The target is large ribosomal subunit protein bL9, a component of the bacterial ribosome, and the binder is an antibody Fv with one heavy and one light variable domain.

Target sequence: MKVILQEDIENLGFEYEVVNVKPGYARNFLIPQKKAKLAIPANMEELNQILDERKEIEEAAIAKANAIVESMQGLEITILAKVGEGDKLFGSINNIDLTKYLNKNGVEVERKHVQILGKNIKRLGHYHGLVKPHRDVEYEFTFDVVPE

Starting Fv: VH: DVQLQESGPSLVKPSQTLSLTCSVTGDSISVYRLSWIRKFPGNRLEYMGYVFQSGFTLYNPSLKSRISITRDTSKNQYYLDLNSVTTEDTATYYCANEQQDYWGQGTLVTVSA VL: DIVLTQSPATLSVTPGNSVSLSCRASQSLERLIHWYQQKSHESPRLLIKYKYTRMSGIPSRFSGSGSGTDFTLSINSVETEDFGMYFCQQNYQSVPTFGGGTKLEIK

Here is the predicted structure of the unmutated complex.
Amino acid sequence: MKVILQEDIENLGFEYEVVNVKPGYARNFLIPQKKAKLAIPANMEELNQILDERKEIEEAAIAKANAIVESMQGLEITILAKVGEGDKLFGSINNIDLTKYLNKNGVEVERKHVQILGKNIKRLGHYHGLVKPHRDVEYEFTFDVVPE
Amino acid sequence: DVQLQESGPSLVKPSQTLSLTCSVTGDSISVYRLSWIRKFPGNRLEYMGYVFQSGFTLYNPSLKSRISITRDTSKNQYYLDLNSVTTEDTATYYCANEQQDYWGQGTLVTVSA
Amino acid sequence: DIVLTQSPATLSVTPGNSVSLSCRASQSLERLIHWYQQKSHESPRLLIKYKYTRMSGIPSRFSGSGSGTDFTLSINSVETEDFGMYFCQQNYQSVPTFGGGTKLEIK
């Protein structure tokens, strides 16, 4: 079932994005709570008018998102971590920690747009991240967690 | 463009140490994470290990303690040492930053008495 | 270890036809699966990274898809230059693993 999101929904999509969801999720949660609308022709025409009116704002948002991705080019992403026993970290590293590291290195990105791909980071190693500051702009990158 | 080139012996006797060098040349793009990958007869690929930009190394557990990967950043060279080789270590050896699609040409190393 | 099972082991195709190469993982990989091509006497070449993303210079006839544990490399209208070995690779683990490969050959 295709629906038009009326707000940003984590792990599903951004406001005004058309997404495919299970019918029960749409009918029993998203639509009743006004988080989404059915992607019927009338609602799609309304969406298109909204997107046309927001064109300059949307272009600026995409430009800002591309600038974020550009600030990551050539950036060597290495996180120093305290180790306990063997290669096990004293703590763990999550997207909040990764965002702080990115911000410290001149990447102006919000935590909600930063995701760690793969399993939780509890050991030294090579890991993967995703920055998605806009629904049409995403960037996969690698980073390393090495001993202090 | 970045270029990788493996060098070393093409024939190694069993029980000896296989030693290879990866030389990195090119323009402003540098390989800062380097992997050693081998291809066995029969086309099976195996990650041997890699060295991070920091110098930290990660090895395939199947090679246990007989592998060592080192580097000399002043020479833009990376080194592979594989101890106590057997005929089962016969393979084509590559140095690579495979995620950025930089590969050496590969060098066939035969382990034979 | 995460096991990648590629099928078929060999795929014979007439140029111009389309094919799909399968890679199945022993656990979910999210988008942490990548596809390599290796032609005879050449080094491997990265085709697609992170399930979907074609590398620069890779023709649009190559595409990746899949979810969970089931992944596919599709080649629309195979050309004679496409024959060779194809490997999937996961780097969900710290030490990556490769699938056993699919040989794409002329029928």

Residues are numbered sequentially along each chain, so positions may differ from standard antibody schemes. Every structure and ranking described here is a computational prediction; none comes from a binding assay.

The modelled site on the target combines strand residues, chiefly Gly125 to His128, Leu130, Glu138 to Thr142 and Asp144 to Pro147, with loop residues Glu76, Leu117 to Lys119 and Leu124. It mixes three kinds of surface: acidic (Glu76, Glu138, Glu140, Asp144), histidine-rich (His126, His128) and greasy (Leu117, Leu124, Val146, Pro147). In the starting design, the heavy chain covers His126, Asp144 and the Leu124/Val146/Pro147 patch, while the light chain covers Leu117 to Lys119, His128 and the glutamates at 138 and 140.

### Candidate 1: light p.Tyr50Ile

Light p.Tyr50Ile, in CDR-L2, is disfavored by the calculation, and the starting design remains the incumbent. Tyr50 hydrogen-bonds to target His128 and contacts His128 and Glu140. Ile50 still touches both residues but has no hydrogen bond, and light Arg31 loses its salt bridge with Glu140. A likely reason is that isoleucine has no polar group to offer this histidine and glutamate.

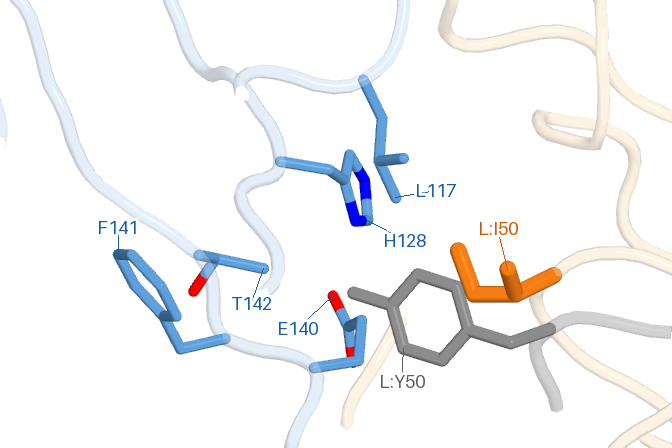
Close-up of light p.Tyr50Ile near target His128 and Glu140, with the old side chain gray, the new one orange and target residues blue. Only one of the repeated predictions is pictured each time, with dashes for its possible hydrogen bonds; the text goes by what most predictions agree on, which may be fewer bonds.

### Candidate 2: heavy p.Phe52Tyr + light p.Ser94Thr

The pair heavy p.Phe52Tyr + light p.Ser94Thr underperforms the incumbent in silico, so the incumbent stays. Phe52, in CDR-H2, lies against target Gly125, His126, Asp144 and Val146; Tyr52 keeps only the last two. In CDR-L3, Ser94 has no lasting contact and Thr94 merely grazes Gly125. The lost heavy-chain contact may contribute, but the pair cannot separate the two effects.

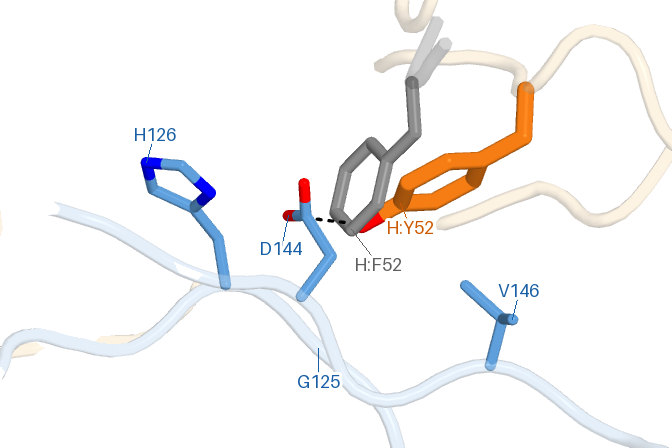
Close-up of heavy p.Phe52Tyr beside target Gly125, His126, Asp144 and Val146.

### Candidate 3: heavy p.Tyr50Thr + light p.Tyr50Asn

Combining heavy p.Tyr50Thr with light p.Tyr50Asn is strongly disfavored by the calculation; the incumbent is unchanged. Heavy Tyr50, in CDR-H2, has only marginal contact with target His126, whereas light Tyr50 engages His128 and Glu140. For the double variant, the model finds no reliable placement on the target. Both replacements remove a large aromatic ring, which may be costly, though their shares remain unresolved.

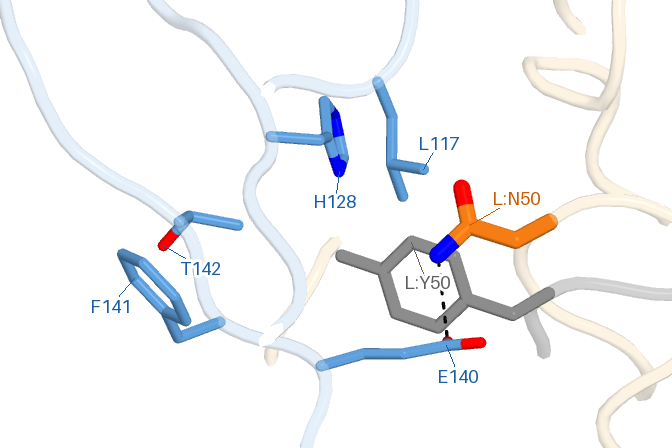
Close-up of light p.Tyr50Asn, with target His128 and Glu140 among the residues drawn.

### Candidate 4: light p.Leu32Thr

Light p.Leu32Thr, in CDR-L1, underperforms the incumbent by a large margin in silico and is not carried forward. Leu32 rests against target Leu117 and His128. With Thr32, the predicted complex is too uncertain for its contacts to be read. Threonine is smaller and more polar, so it is probably a poorer partner for Leu117.

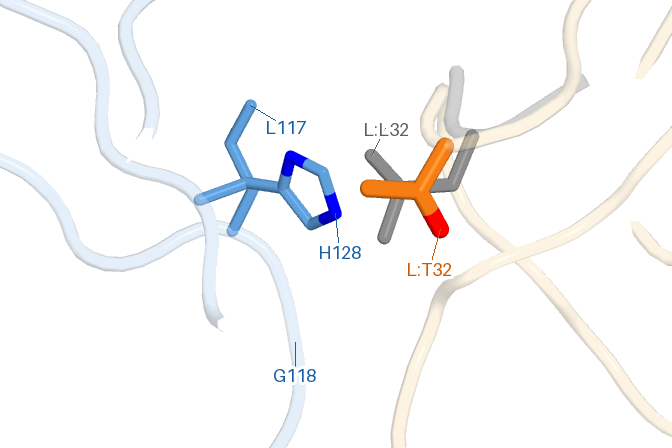
Close-up of light p.Leu32Thr near target Leu117, Gly118 and His128.

### Candidate 5: heavy p.Phe52Tyr

Tested alone, heavy p.Phe52Tyr is strongly disfavored by the calculation, and the incumbent holds. Tyr52 gains hydrogen bonds to target Asp144 and to the backbone of Gly125, and heavy Tyr32 now meets Asp144. Packing against Gly125 and His126 disappears. These contacts do not clearly explain so large a deficit; they do show that added hydrogen bonds need not improve a predicted ranking.

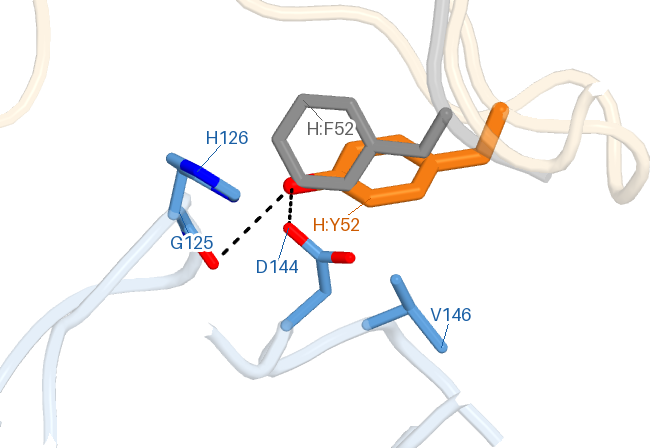
Close-up of heavy p.Phe52Tyr as a single replacement, with target Gly125, His126, Asp144 and Val146.

### Candidate 6: light p.Tyr50Gly

Light p.Tyr50Gly falls far behind the incumbent in silico, and the incumbent is kept. The replacement deletes the side chain that reaches target His128 and Glu140, and the model no longer settles on a dependable interface. Losing both the aromatic bulk and the polar group of tyrosine is the probable cause.

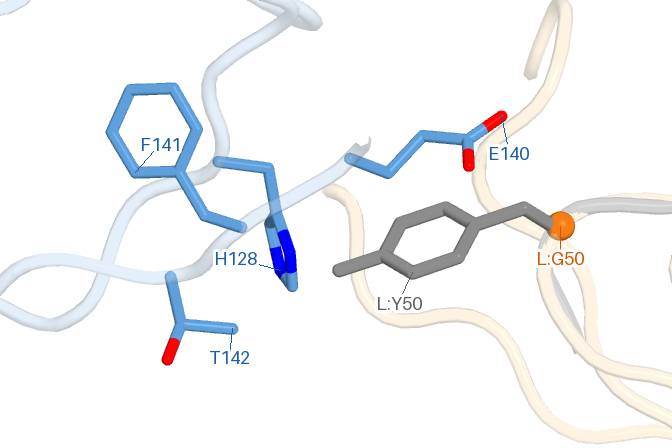
Close-up of light p.Tyr50Gly, laid onto the earlier design's pose, near target His128 and Glu140.

### Candidate 7: heavy p.Gln99Asn + light p.Tyr52Ser

The pair heavy p.Gln99Asn + light p.Tyr52Ser is favored by the calculation and becomes the incumbent. In CDR-H3, Gln99 hydrogen-bonds to target His126, while the shorter Asn99 hydrogen-bonds to Thr142 instead. Light position 52, in CDR-L2, has no lasting target contact before or after. The visible change is therefore at heavy 99, but neither replacement is tested alone, so the gain belongs to the pair.

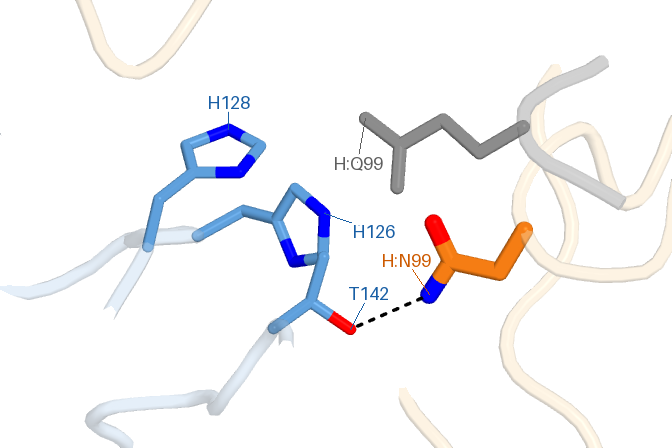
Close-up of heavy p.Gln99Asn with target His126, His128 and Thr142.

### Candidate 8: heavy p.Phe56Ile

Heavy p.Phe56Ile, in CDR-H2, is strongly disfavored by the calculation and leaves the incumbent in place. Phe56 covers the greasy patch formed by target Leu124, Val146 and Pro147. Ile56 is also hydrophobic, yet the predicted binding arrangement becomes unreliable. Greasiness alone seems insufficient here; the larger aromatic ring may fill the patch better.

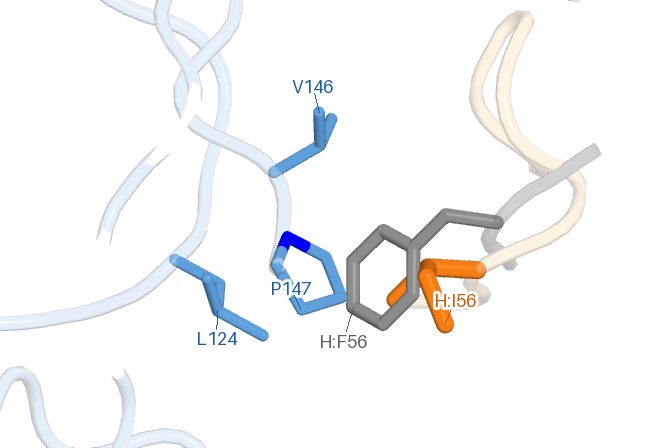
Close-up of heavy p.Phe56Ile against target Leu124, Val146 and Pro147.

### Candidate 9: light p.Arg31His

Light p.Arg31His, in CDR-L1, greatly underperforms the incumbent in silico and is dropped. Arg31 forms salt bridges with target Glu138 and Glu140 and also packs near Leu117 and Leu130. No trustworthy interface is modelled with His31. Histidine is shorter and less reliably charged, which plausibly weakens the match to two glutamates.

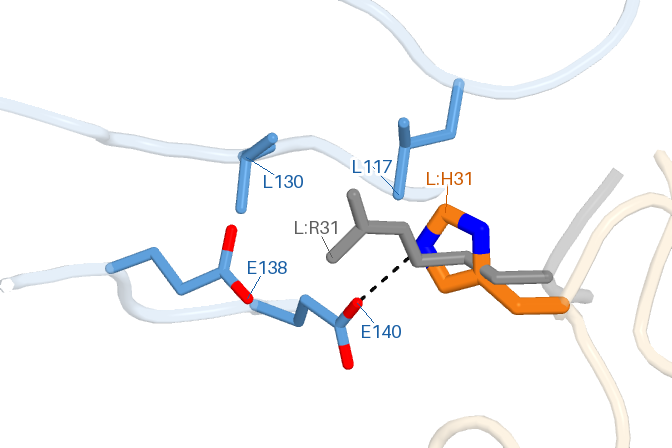
Close-up of light p.Arg31His near target Leu117, Leu130, Glu138 and Glu140.

### Candidate 10: light p.Arg31Tyr + light p.Tyr92Asp

The double replacement light p.Arg31Tyr + light p.Tyr92Asp is strongly disfavored by the calculation, so the incumbent stands. Tyr31 retains contact with target Leu117 but forms no salt bridge to Glu138 or Glu140. In CDR-L3, Asp92 hydrogen-bonds to the backbone of Lys119 but gives up Gly118. Elsewhere, heavy Arg33, heavy Asn99 and light Glu30 each lose a polar link. Removing the positive charge at 31 is a likely contributor, although the edits are not separated.

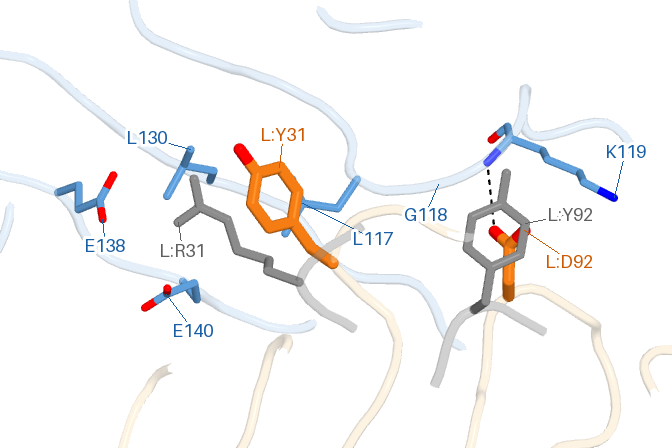
Close-up of light p.Arg31Tyr and light p.Tyr92Asp, with target Leu117, Lys119, Glu138 and Glu140 among the residues drawn.

### Candidate 11: light p.Glu30Asp

Light p.Glu30Asp, in CDR-L1, is disfavored by the calculation, and the incumbent continues. Glu30 hydrogen-bonds to the backbone of target Gly118; Asp30 loses that bond and has only fleeting contact with Leu117. The charge is the same, so the shorter side chain is the probable difference.

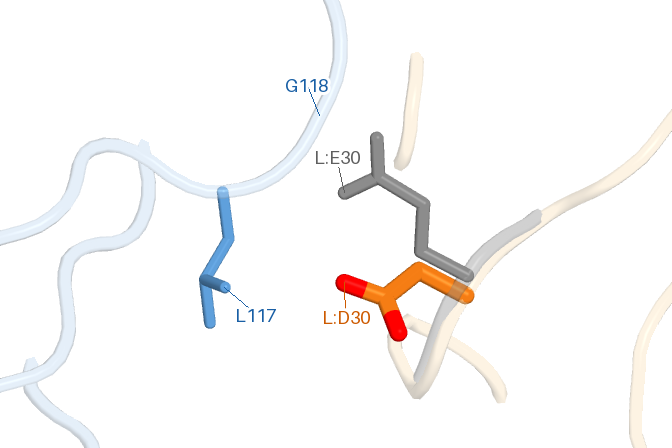
Close-up of light p.Glu30Asp near target Leu117 and Gly118.

### Candidate 12: heavy p.Ser54Arg + light p.Glu30Pro

Together, heavy p.Ser54Arg and light p.Glu30Pro rank far below the incumbent in silico, which is retained. Heavy Ser54, in CDR-H2, only brushes target Val146, whereas light Glu30 holds the Gly118 backbone. The variant yields no clear binding mode. Arginine adds bulk and charge beside a greasy residue, and proline lacks glutamate's acidic group; either could hurt, and the pair does not say which.

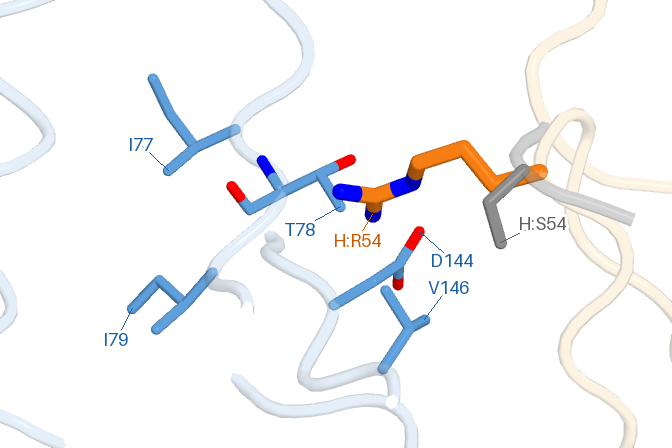
Close-up of heavy p.Ser54Arg, laid onto the earlier design's pose, near target Asp144 and Val146.

### Candidate 13: heavy p.Asn99Ser

Heavy p.Asn99Ser underperforms the incumbent in silico, and Asn99 is kept. Asn99 hydrogen-bonds to target Thr142. Ser99 loses that bond and makes only slight contact with His126. Serine is still polar but smaller, so reach is a plausible limitation.

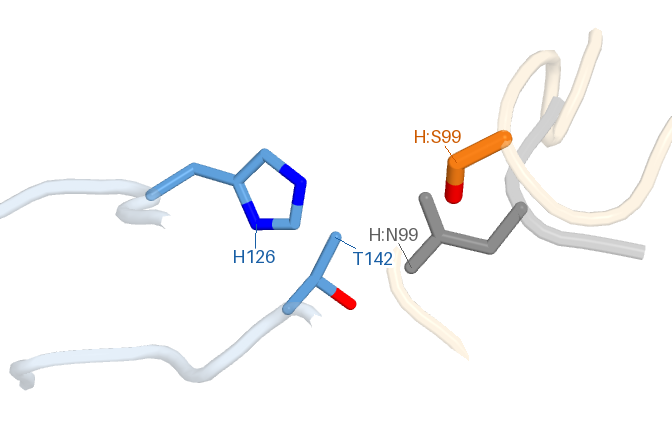
Close-up of heavy p.Asn99Ser with target His126 and Thr142.

### Candidate 14: heavy p.Phe52Leu

Heavy p.Phe52Leu is favored by the calculation and becomes the new incumbent. Phe52 spans target Gly125, His126, Asp144 and Val146, while Leu52 contacts only Asp144. Around it, heavy Tyr50 gains a hydrogen bond to Asp144, heavy Tyr32 packs against Glu76 and light Ser94 reaches Gly125; heavy Arg33 loses its salt bridge with Asp144. The smaller leucine may leave room for these neighbors.

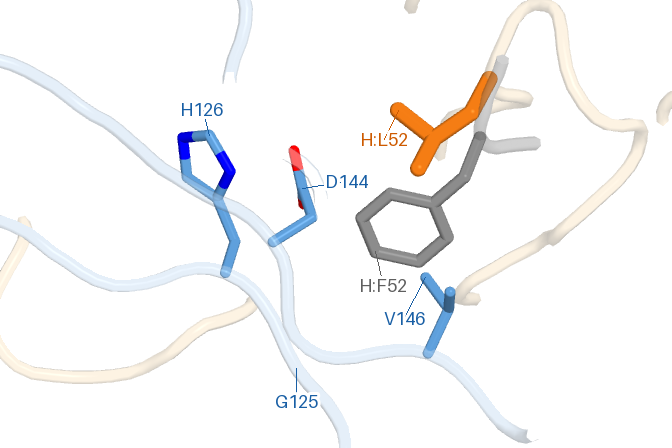
Close-up of heavy p.Phe52Leu beside target Gly125, His126, Asp144 and Val146.

### Candidate 15: heavy p.Leu52Phe + light p.Thr53Ser

The pair heavy p.Leu52Phe + light p.Thr53Ser is disfavored by the calculation, leaving Leu52 in the incumbent. Phe52 recovers its four target neighbors and heavy Arg33 regains its salt bridge with Asp144, but heavy Tyr50 loses its hydrogen bond to that residue. Light position 53, in CDR-L2, makes only faint contact with Glu140 either way. The result agrees with the preceding comparison at heavy 52, though the second edit keeps it from being a clean reversal.

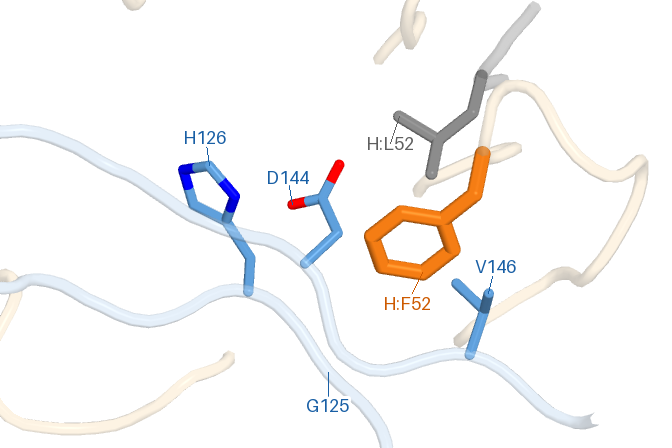
Close-up of heavy p.Leu52Phe with target Gly125, His126, Asp144 and Val146.

### Candidate 16: heavy p.Asn99Asp + light p.Asn91Ser

The pair heavy p.Asn99Asp + light p.Asn91Ser outperforms the incumbent in silico and replaces it. Asn99 has only weak contact with target His126 and Thr142; Asp99 hydrogen-bonds to both. In CDR-L3, residue 91 keeps its backbone hydrogen bond to His128, and Ser91 adds one from its side chain. Aspartate's negative charge may suit His126, but the gain cannot be divided between the chains.

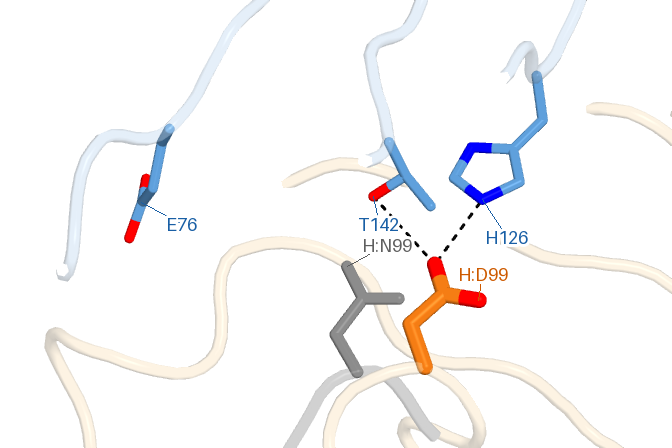
Close-up of heavy p.Asn99Asp near target Glu76, His126 and Thr142.

### Candidate 17: heavy p.Asp99Tyr + light p.Tyr92Trp

The pair heavy p.Asp99Tyr + light p.Tyr92Trp ranks about level with the incumbent in silico, so the incumbent remains. Tyr99 exchanges Asp99's hydrogen bonds for packing against target His126, His128 and Thr142. Light Trp92 keeps the contacts of Tyr92 with Gly118 and Lys119. Aromatic contact with the histidines may offset the lost polar links, though opposing effects of the two edits could also cancel.

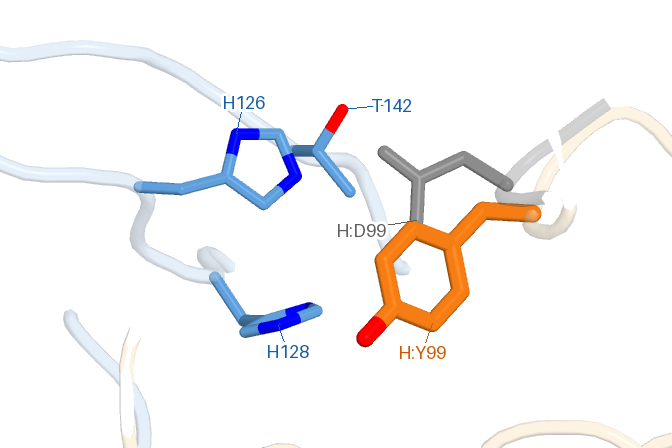
Close-up of heavy p.Asp99Tyr with target His126, His128 and Thr142.

### Final design

The overall best is the candidate carrying heavy p.Phe52Leu + heavy p.Gln99Asp + light p.Tyr52Ser + light p.Asn91Ser relative to the start. It strongly outperforms the starting design in silico, and its interface is predicted with confidence.

Final Fv: VH: DVQLQESGPSLVKPSQTLSLTCSVTGDSISVYRLSWIRKFPGNRLEYMGYVLQSGFTLYNPSLKSRISITRDTSKNQYYLDLNSVTTEDTATYYCANEDQDYWGQGTLVTVSA VL: DIVLTQSPATLSVTPGNSVSLSCRASQSLERLIHWYQQKSHESPRLLIKYKSTRMSGIPSRFSGSGSGTDFTLSINSVETEDFGMYFCQQSYQSVPTFGGGTKLEIK

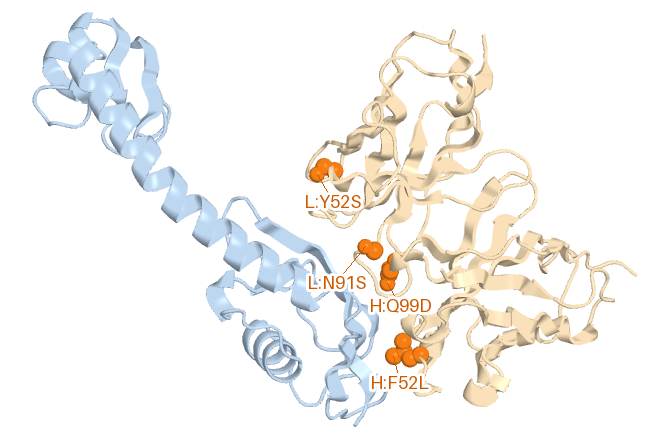
The whole final complex, with the target pale blue, the binder pale orange and the side chains that differ from the start shown as orange spheres.

### What this target wants from a binder

The predictions favor a light chain that keeps its starting chemistry at four positions. Position 31 calls for arginine facing target Glu138 and Glu140; histidine fares far worse, as does tyrosine in a pair. Position 30 favors glutamate, long enough to reach the Gly118 backbone. Position 32 favors leucine against Leu117 and His128 over threonine. Position 50 favors tyrosine, which combines an aromatic ring with a polar group; isoleucine and glycine both lose, as does asparagine in a pair.

On the heavy chain, position 56 favors phenylalanine over isoleucine on the Leu124/Val146/Pro147 patch. Position 52 favors leucine over phenylalanine, and tyrosine does poorly there despite its extra hydrogen bonds. Position 99 favors a side chain that engages His126 and Thr142: aspartate does well alongside light Ser91, tyrosine is comparable alongside light Trp92, and serine falls short.

The predictions advise against shortening light Glu30, giving up the positive charge at light 31 or trimming the aromatic side chains at light 50 and heavy 56. They also caution against judging a replacement by its contact count, since Leu52 touches less of the target than Phe52 yet ranks higher. Heavy Tyr50, heavy Ser54 and light positions 52, 91 and 92 change only in combination, so their individual preferences remain open.